The target was a MarR family winged helix-turn-helix transcriptional regulator from Pseudonocardiaceae. Its binding site was a largely helical surface, combining a nonpolar patch with a stretch rich in charged and polar side chains. The binder was a 114-residue nanobody, numbered here sequentially rather than by an antibody scheme.

Target sequence: MVEKTTEVPATPGTARPHQRGGATFLLTQLGTHAADRFAARTAELGVSPPQIGLLWWLRQSPGQSQQALARQFNIQPSRVVTFVDELEEQGLAVRGKDPYDRRVRTVSLTERGERTIDAVGRAMGEHEDEITAPLSADERQVLVELLGRLAEHAELGSGVHPGYRNLSPKHGR

Starting nanobody: DVQLQESGGGLVQAGGSLRLSCAASGSLLSFYNVGWWRQAPGKEREFVARIIFGVSKTLADSVKGRFTISIDSAENTLALQMNRLKPEDTAVYYCFATDRRTYWGQGTQVTVSS

In silico complex, binder last:
């Protein structure tokens, strides 16, 4: 029952020594946990987080130039060449020529590349569901909006995949 | 800024079907989460359906088996197929797309008469 008269402030309390912080401590713990779980899920698919981002972009923008890729991900063109070489070796992508400028190398997904990014999508959905399992759909939506506002305030890069923190090719790095 | 525009709402008898569509100014596949919420008069918004990463679909229990959600990547549209409609499905339906922010359409009215 809520009193309508003046509320007396609760006795000033002191934080107990064992009380752990609020949102920032939990963000650190959960961020690390989620990154580790995602790395475990994607390891079985044989692709690294940078490759996942590239596959995702290629599905949405087939036949884009390597220069467009370098600009999109804000990375050196030589690194784009290396990533595309790796995808070609795995049979996930193929280079072609721009129909309007033969000097331009384009990149597209292969059929295996399409199936691989679909499998990644399922893994990401399962990862999202696992991490947020105790939350309702409404709560998940609110969480995303709150975290998005914090990320925007901190000026974190748009499109940085949660798994990018585990770019190391081996355990224990 | 992403612009979302719903269409396909209207009046339908109970047991009928409607297909909602949502056109987007940016690629729908670029969002982690796209889907539909609805709001009946005097009630809070209610989750209906979503697609995560273009593949993983979730529907609210109240619409499972009756509604289907899909993306047409060639047309860059998000669709909600609504079958066996009930008066309880009467609401304004909102398309949404989320990455770091949630973008909302303006809504389309669905009215199911008994």
């Amino acid at each position: 029952m809520v009193e309508k008269t003046t509320e007396v402030p609760a006795t000033p309390g002191t934080a107990r020594p064992h009380q752990r912080g609020g949102a920032t401590f939990l963000l650190t713990q959960l961020g690390t946990h989620a990154a580790d779980r995602f790395a475990a899920r994607t390891a079985e698919l044989g692709v690294s987080p940078p490759q996942i981002g590239l596959l995702w972009w290629l599905r949405q923008s087939p036949g884009q130039s390597q220069q467009a890729l370098a600009r999109q991900f804000n990375i050196q063109p030589s690194r784009v060449v290396t990533f595309v070489d790796e995808l070609e070796e795995q049979g996930l992508a193929v280079r072609g020529k721009d129909p309007y400028d033969r000097r331009v190398r384009t990149v597209s997904l292969t059929e295996r590349g399409e199936r691989t990014i679909d499998a990644v999508g399922r893994a990401m959905g399962e990862h999202e569901d696992e991490i947020t399992a105790p939350l309702s759909a409404d709560e998940r939506q609110v969480l995303v909006e709150l975290l998005g506002r914090l990320a925007e305030h901190a000026e974190l890069g748009s499109g940085v995949h949660p798994g990018y923190r585990n770019l190391s090719p081996k355990h224990g790095r | 800024d992403v612009q979302l525009q719903e269409s396909g709402g209207g009046l339908v008898q109970a047991g009928g079907s409607l297909r909602l569509s949502c056109a987007a100014s940016g690629s729908l596949l670029s969002f982690y989460n796209v889907g539909w919420w609805r709001q009946a008069p005097g009630k809070e918004r209610e989750f209906v359906a979503r697609i995560i990463f273009g593949v993983s679909k979730t529907l609210a229990d109240s619409v499972k088996g009756r509604f289907t959600i899909s993306i047409d990547s060639a047309e860059n549209t998000l669709a909600l197929q609504m079958n066996r409609l009930k008066p309880e499905d009467t609401a304004v339906y909102y398309c949404f797309a989320t990455d770091r922010r949630t973008y909302w359409g303006q809504g389309t009215q669905v009215t199911v008469s008994s």

All structures were modelled, and each effect came from comparing predicted interfaces, not from measurement.

Initially, the nanobody's CDR2 covered the target patch around W56, I117 and M124, its CDR3 lay along the target helix bearing Q141 and E145, and its framework met target A137 and D138. Below, W56, Q60 and all residues numbered above 114 belong to the target. Each design was built on the baseline, the best sequence up to that point.

Relative to the starting baseline, F53G/V55I/D99R was predicted to bind better. In CDR2, glycine gave up the broad contact of F53 with the nonpolar patch, but the larger I55 added W56 and M124 to the G121 contact valine had made. R99 in CDR3 only grazed the target, though removing an aspartate may have suited the nearby acidic E145. The pose shifted, bringing binder Y32 onto V144, G148 and G159, so no single substitution could be credited. This design became the baseline.

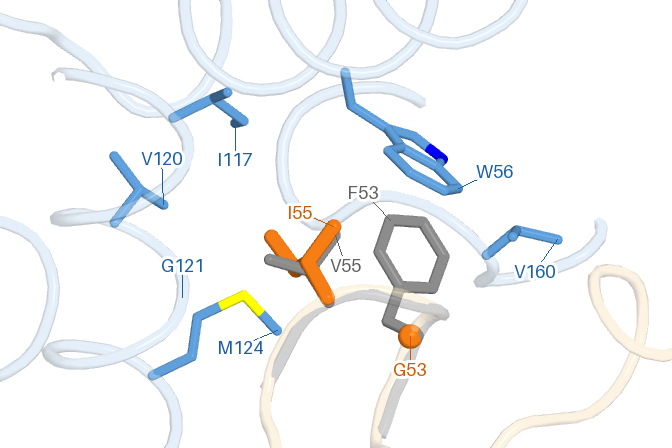
V55I and F53G near target W56, I117, G121 and M124, with the old binder laid onto the new pose, old side chains in gray, new ones in orange and target residues in blue. Throughout, dashed lines are the polar contacts of just the one model drawn; a bond that most other predictions lack is treated as absent in the text.

Our calculations indicated that S56M/R101K/T102V strongly disfavored complex formation. No reliable pose emerged. S56 in CDR2 had hydrogen-bonded to the backbone of G121 and G125, and T102 in CDR3 to Q141 and E145, whereas R101 had hardly engaged the target. Methionine and valine lack hydroxyl groups, so the design may have lost two polar anchors at once.

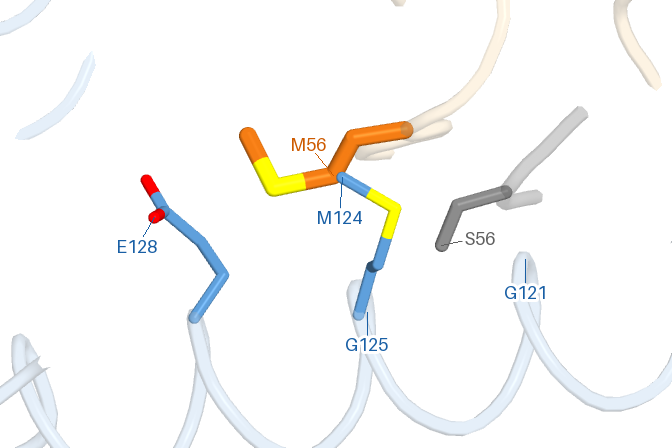
S56M beside target G121, M124, G125 and E128.

When L29E/N33E/F96D/T102V was introduced, predicted binding was weakened. In a shifted pose, CDR1 residue E29 traded leucine's packing on W56 for a backbone hydrogen bond to Q60, and E33 left V144 to pair with R140. In CDR3, D96 kept little of phenylalanine's contact with Q141, while V102 still rested on E145 but made no hydrogen bonds. The new polar contacts apparently did not repay these losses.

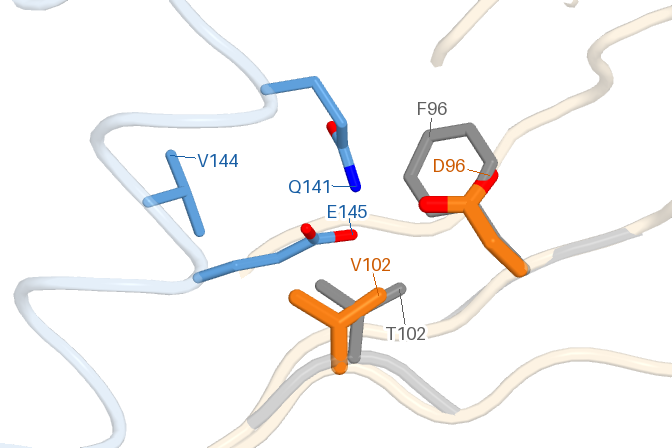
T102V and F96D near target Q141, V144 and E145, with the old binder laid onto the new pose.

Compared with the baseline, L29A/G53R/R99H/T102N was expected to bind much worse. The model could not place it with confidence. Alanine shortened a side chain that had lain against W56, and arginine put bulk and charge beside the same ring, either of which could have been costly. The parts played by H99 and N102 could not be separated.

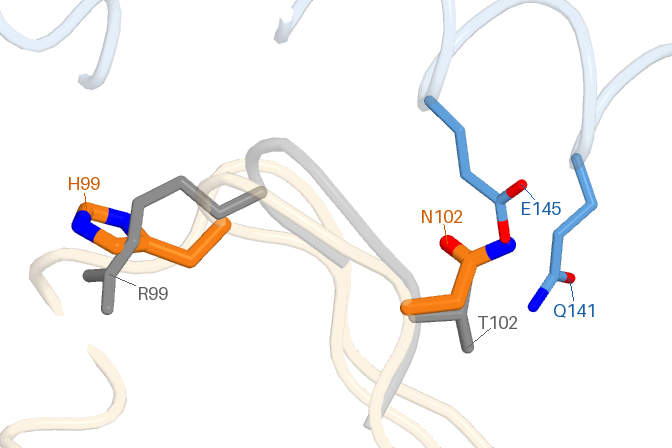
T102N and R99H near target Q141 and E145, with the variant laid onto the earlier design's pose.

By our calculations, R50F/S56P/R100S was highly unfavorable to complex formation. It gave no dependable pose. The substitutions removed the arginines behind two salt bridges, R50 in CDR2 with D129 and R100 in CDR3 with E152. Proline also lacked the hydroxyl of S56 and would have constrained the loop backbone.

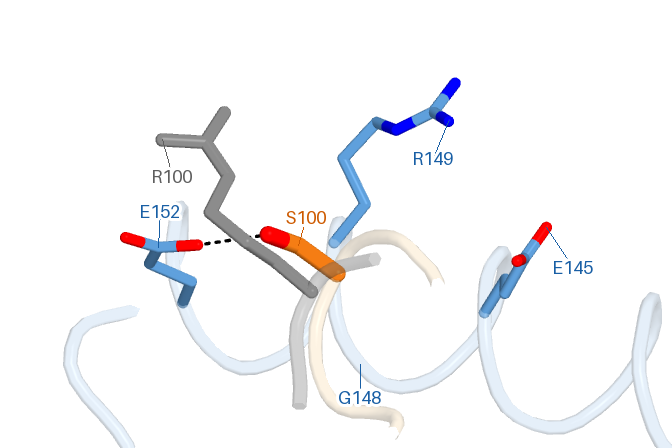
R100S beside target E145, G148, R149 and E152.

With L29S/R101Q/T102I in place, binding was predicted to be greatly weakened. The binder's position was again uncertain. Serine offered less nonpolar surface to W56 than leucine had, and isoleucine, though branched like threonine, could not reproduce its side-chain hydrogen bonds to Q141 and E145.

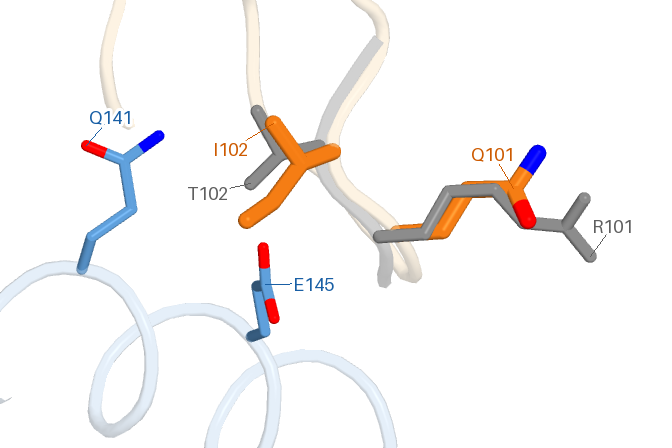
T102I and R101Q near target Q141 and E145, with the variant laid onto the earlier design's pose.

Relative to the baseline, L29Y/S30L/T98S/R100F was predicted to bind far less well. No convincing complex formed in the model. Serine removed a methyl group from T98, which had packed against V144 and E145, and phenylalanine put an uncharged ring where R100 had paired with E152. CDR1 also grew bulkier, at the W56 contact and at the previously unengaged position 30.

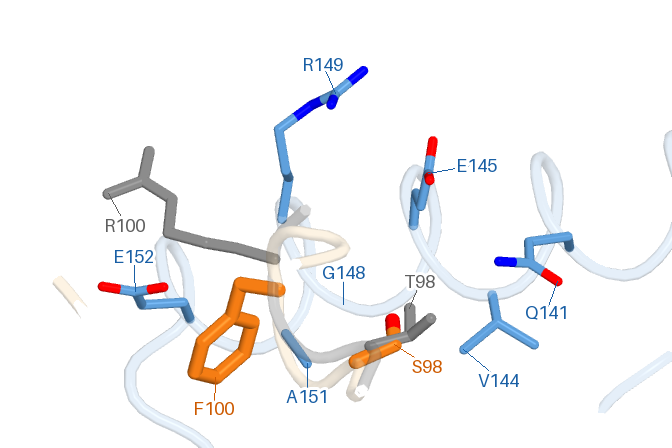
R100F and T98S near target V144, E145, R149 and E152, with the variant laid onto the earlier design's pose.

Calculations indicated that L29V/G53E/R100S was roughly neutral toward complex formation. V29 preserved the nonpolar contact with W56, and E53 reached M124. S100 still lay against R149 and replaced the salt bridge to E152 with a hydrogen bond. Arginine thus seemed dispensable here, suggesting that R50F/S56P/R100S had suffered mainly from its CDR2 substitutions. The baseline was retained.

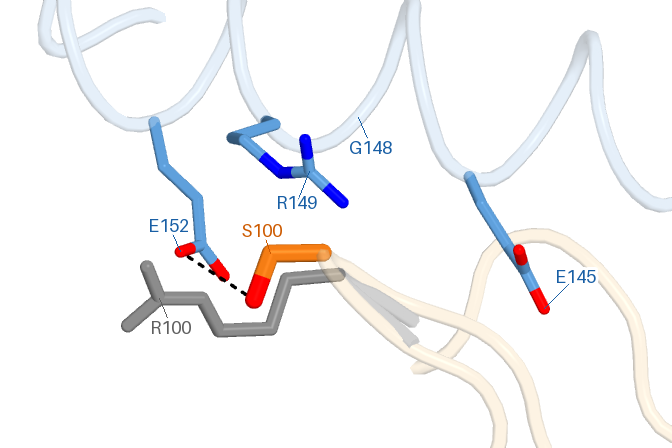
R100S among target E145, G148, R149 and E152.

When Y32D/I52R/R100G was introduced, predicted binding fell sharply. No trustworthy pose was found. Aspartate replaced the CDR1 ring that had covered V144, G148 and G159, a surface poorly suited to a charge. Glycine left no side chain to meet R149 and E152, and any attraction between R52 and E128, which I52 had touched, was apparently insufficient.

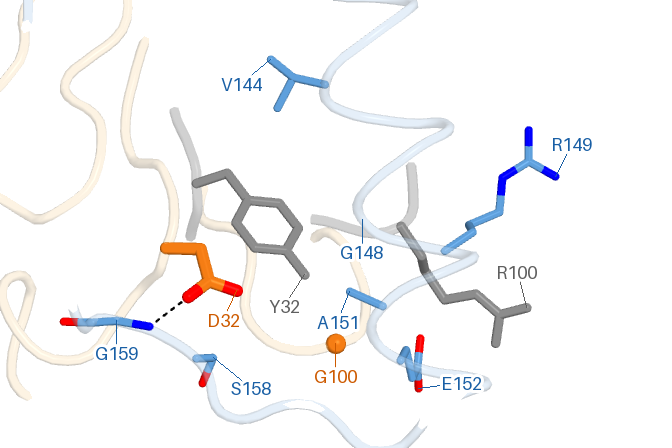
Y32D and R100G near target V144, G148, R149, E152 and G159.

Against the baseline, Y32R/I52V/S56Y was expected to bind much more weakly. R32 kept contact with V144 and G148 but not G159, and the shorter V52 no longer reached E128. Y56 hydrogen-bonded to D129 instead of the backbone of G121 and G125, while binder R50 lost its salt bridge to D129. A large ring plausibly fitted poorly where serine had sat close against the helix.

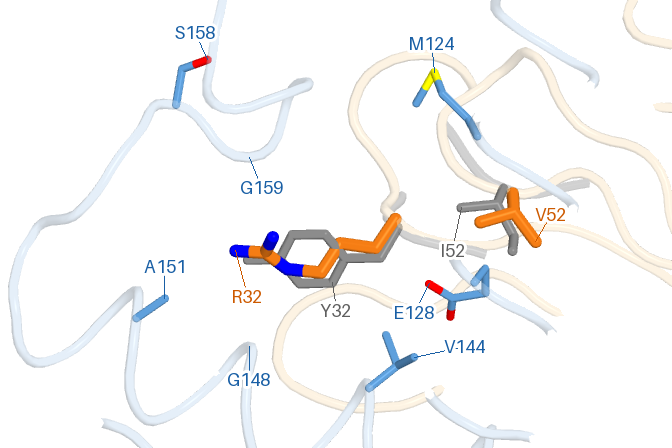
Y32R and I52V near target E128, V144, G148 and G159.

Our calculations indicated that I55F/S56N/T102N strongly disfavored the complex. The model settled on no clear pose. Both CDR2 substitutions enlarged residues lying against G121 and M124, so crowding was a possible cause, and asparagine may not have matched the hydrogen-bond geometry of S56. The effect of N102 remained unresolved.

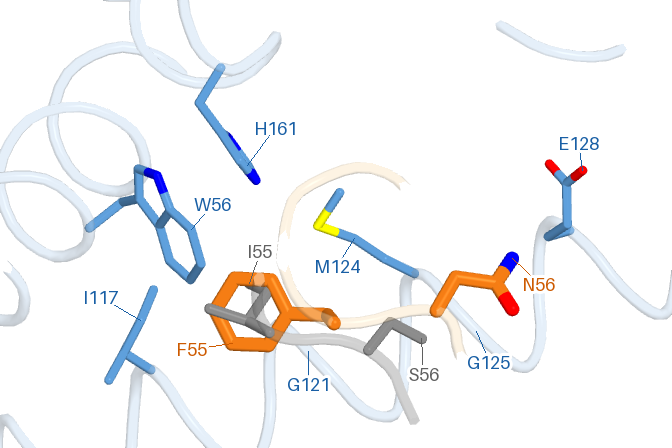
I55F and S56N near target W56, G121, M124 and G125.

When L28F/V34T/T58K/T102N was introduced, predicted binding was improved. N102 kept threonine's hydrogen bonds to Q141 and E145, and its longer, amide-bearing side chain sat against Q141, with an added bond to that residue's backbone. In CDR2, where T58 had made no steady contact, K58 took over the D129 salt bridge from R50, along with its proximity to the like-charged R140. F28 and T34 in CDR1 had no lasting target contacts, while binder L29 gained Q60 and W104 gained Q141. N102 and K58 were the likeliest contributors, which suggested that earlier designs containing N102 had suffered from their other substitutions. All four were carried into the new baseline.

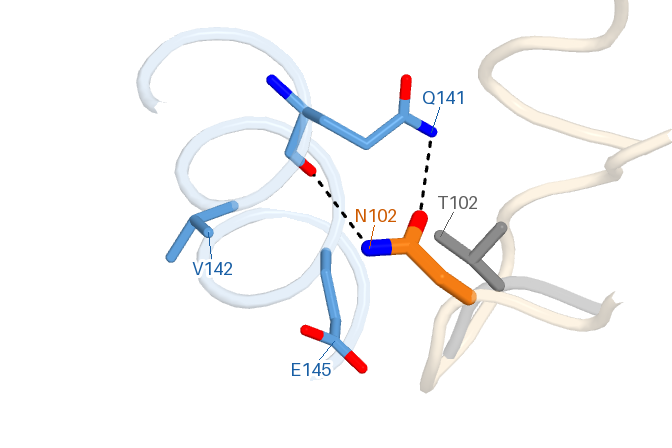
T102N beside target Q141, V142 and E145.

Relative to this baseline, R50K/I55F/F96L was predicted to bind much worse. K50 lost arginine's already faint contacts, L96 still met Q141, and F55 kept all of isoleucine's partners while adding H161. However, hydrogen bonds disappeared between binder G53 and W56, binder W37 and Q141, and N102 and the Q141 backbone. Altered packing may have disturbed these bonds, although the local contacts alone did not explain so large a decline.

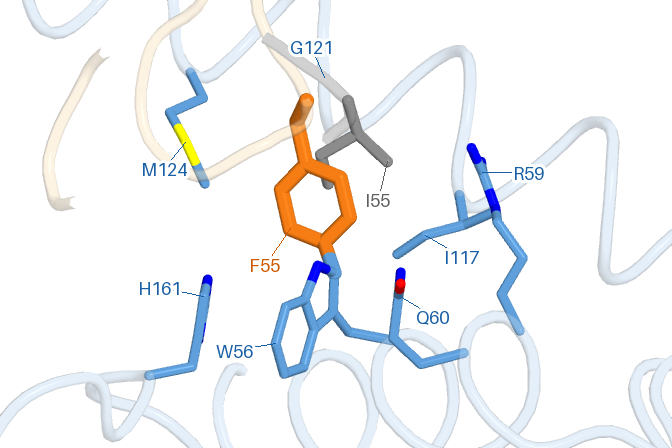
I55F among target W56, I117, G121, M124 and H161.

The calculations indicated that L29H/S30T/K58H/F96S markedly disfavored complex formation. H29 added contact with W56 and a hydrogen bond to Q60, while T30 lost a marginal contact with S158. Histidine, shorter than lysine and mostly uncharged, gave up the D129 salt bridge. S96 scarcely reached Q141, and T98 and N102 each lost a hydrogen bond to that residue. These losses presumably outweighed the gain in CDR1.

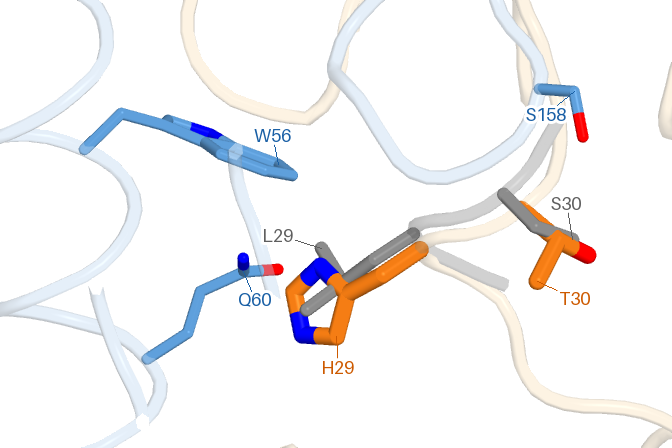
L29H and S30T near target W56, Q60 and S158.

With L29A/R100N/N102T introduced, binding was predicted to be weakened. A29 no longer reached Q60, and N100 hydrogen-bonded to E152 but lacked the backbone bond that R100 had made to R149. Restoring T102 preserved hydrogen bonds to Q141 and E145 but lost the bond to the Q141 backbone, and binder W37 also withdrew from Q141. This was consistent with an advantage for asparagine at 102, without isolating it.

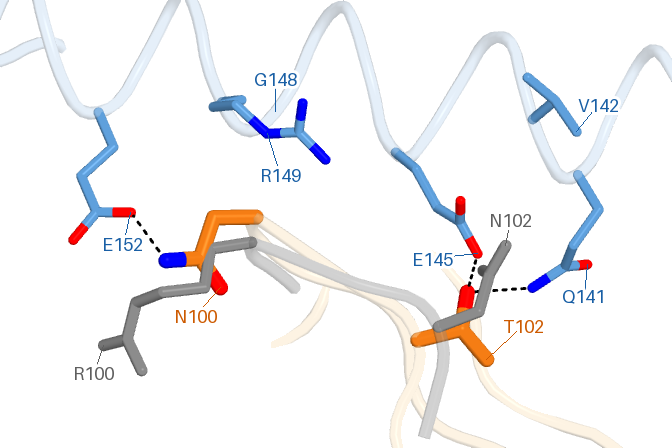
N102T and R100N near target Q141, E145, R149 and E152.

The best design overall therefore carried L28F/V34T/F53G/V55I/T58K/D99R/T102N. It was predicted to bind far better than the starting nanobody, with moderate confidence in its interface.

Final nanobody: DVQLQESGGGLVQAGGSLRLSCAASGSFLSFYNTGWWRQAPGKEREFVARIIGGISKKLADSVKGRFTISIDSAENTLALQMNRLKPEDTAVYYCFATRRRNYWGQGTQVTVSS

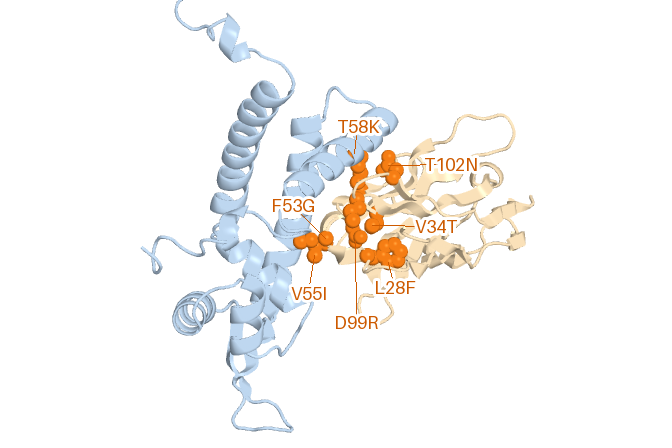
The final complex, with the target in pale blue, the binder in pale orange and side chains differing from the start as orange spheres.

No substitution was tested alone, so the preferences of this target remained inferences. In CDR2, the predictions favored isoleucine at 55 on the W56/I117/M124 patch, beside a glycine at 53, with a small hydroxyl at 56 for the backbone of G121 and G125 and a positive charge within reach of D129. In CDR3, they favored a dense set of contacts around Q141 and E145, with an aromatic ring at 96, threonine at 98 and a hydrogen-bonding side chain, preferably asparagine, at 102. Framework residues W37 and W104 completed this cluster, while F47 covered A137 and R45 paired with D138. Position 100 appeared to accept either arginine or a small polar partner for E152, and CDR1 fared best with leucine or valine at 29 and tyrosine at 32.

The predictions argued against replacing S56, placing phenylalanine at 55, making 102 nonpolar, removing the ring at 96 or putting a charge at 32. New contacts elsewhere generally did not compensate when the modelled bonds to D129, Q141 or E145 were lost.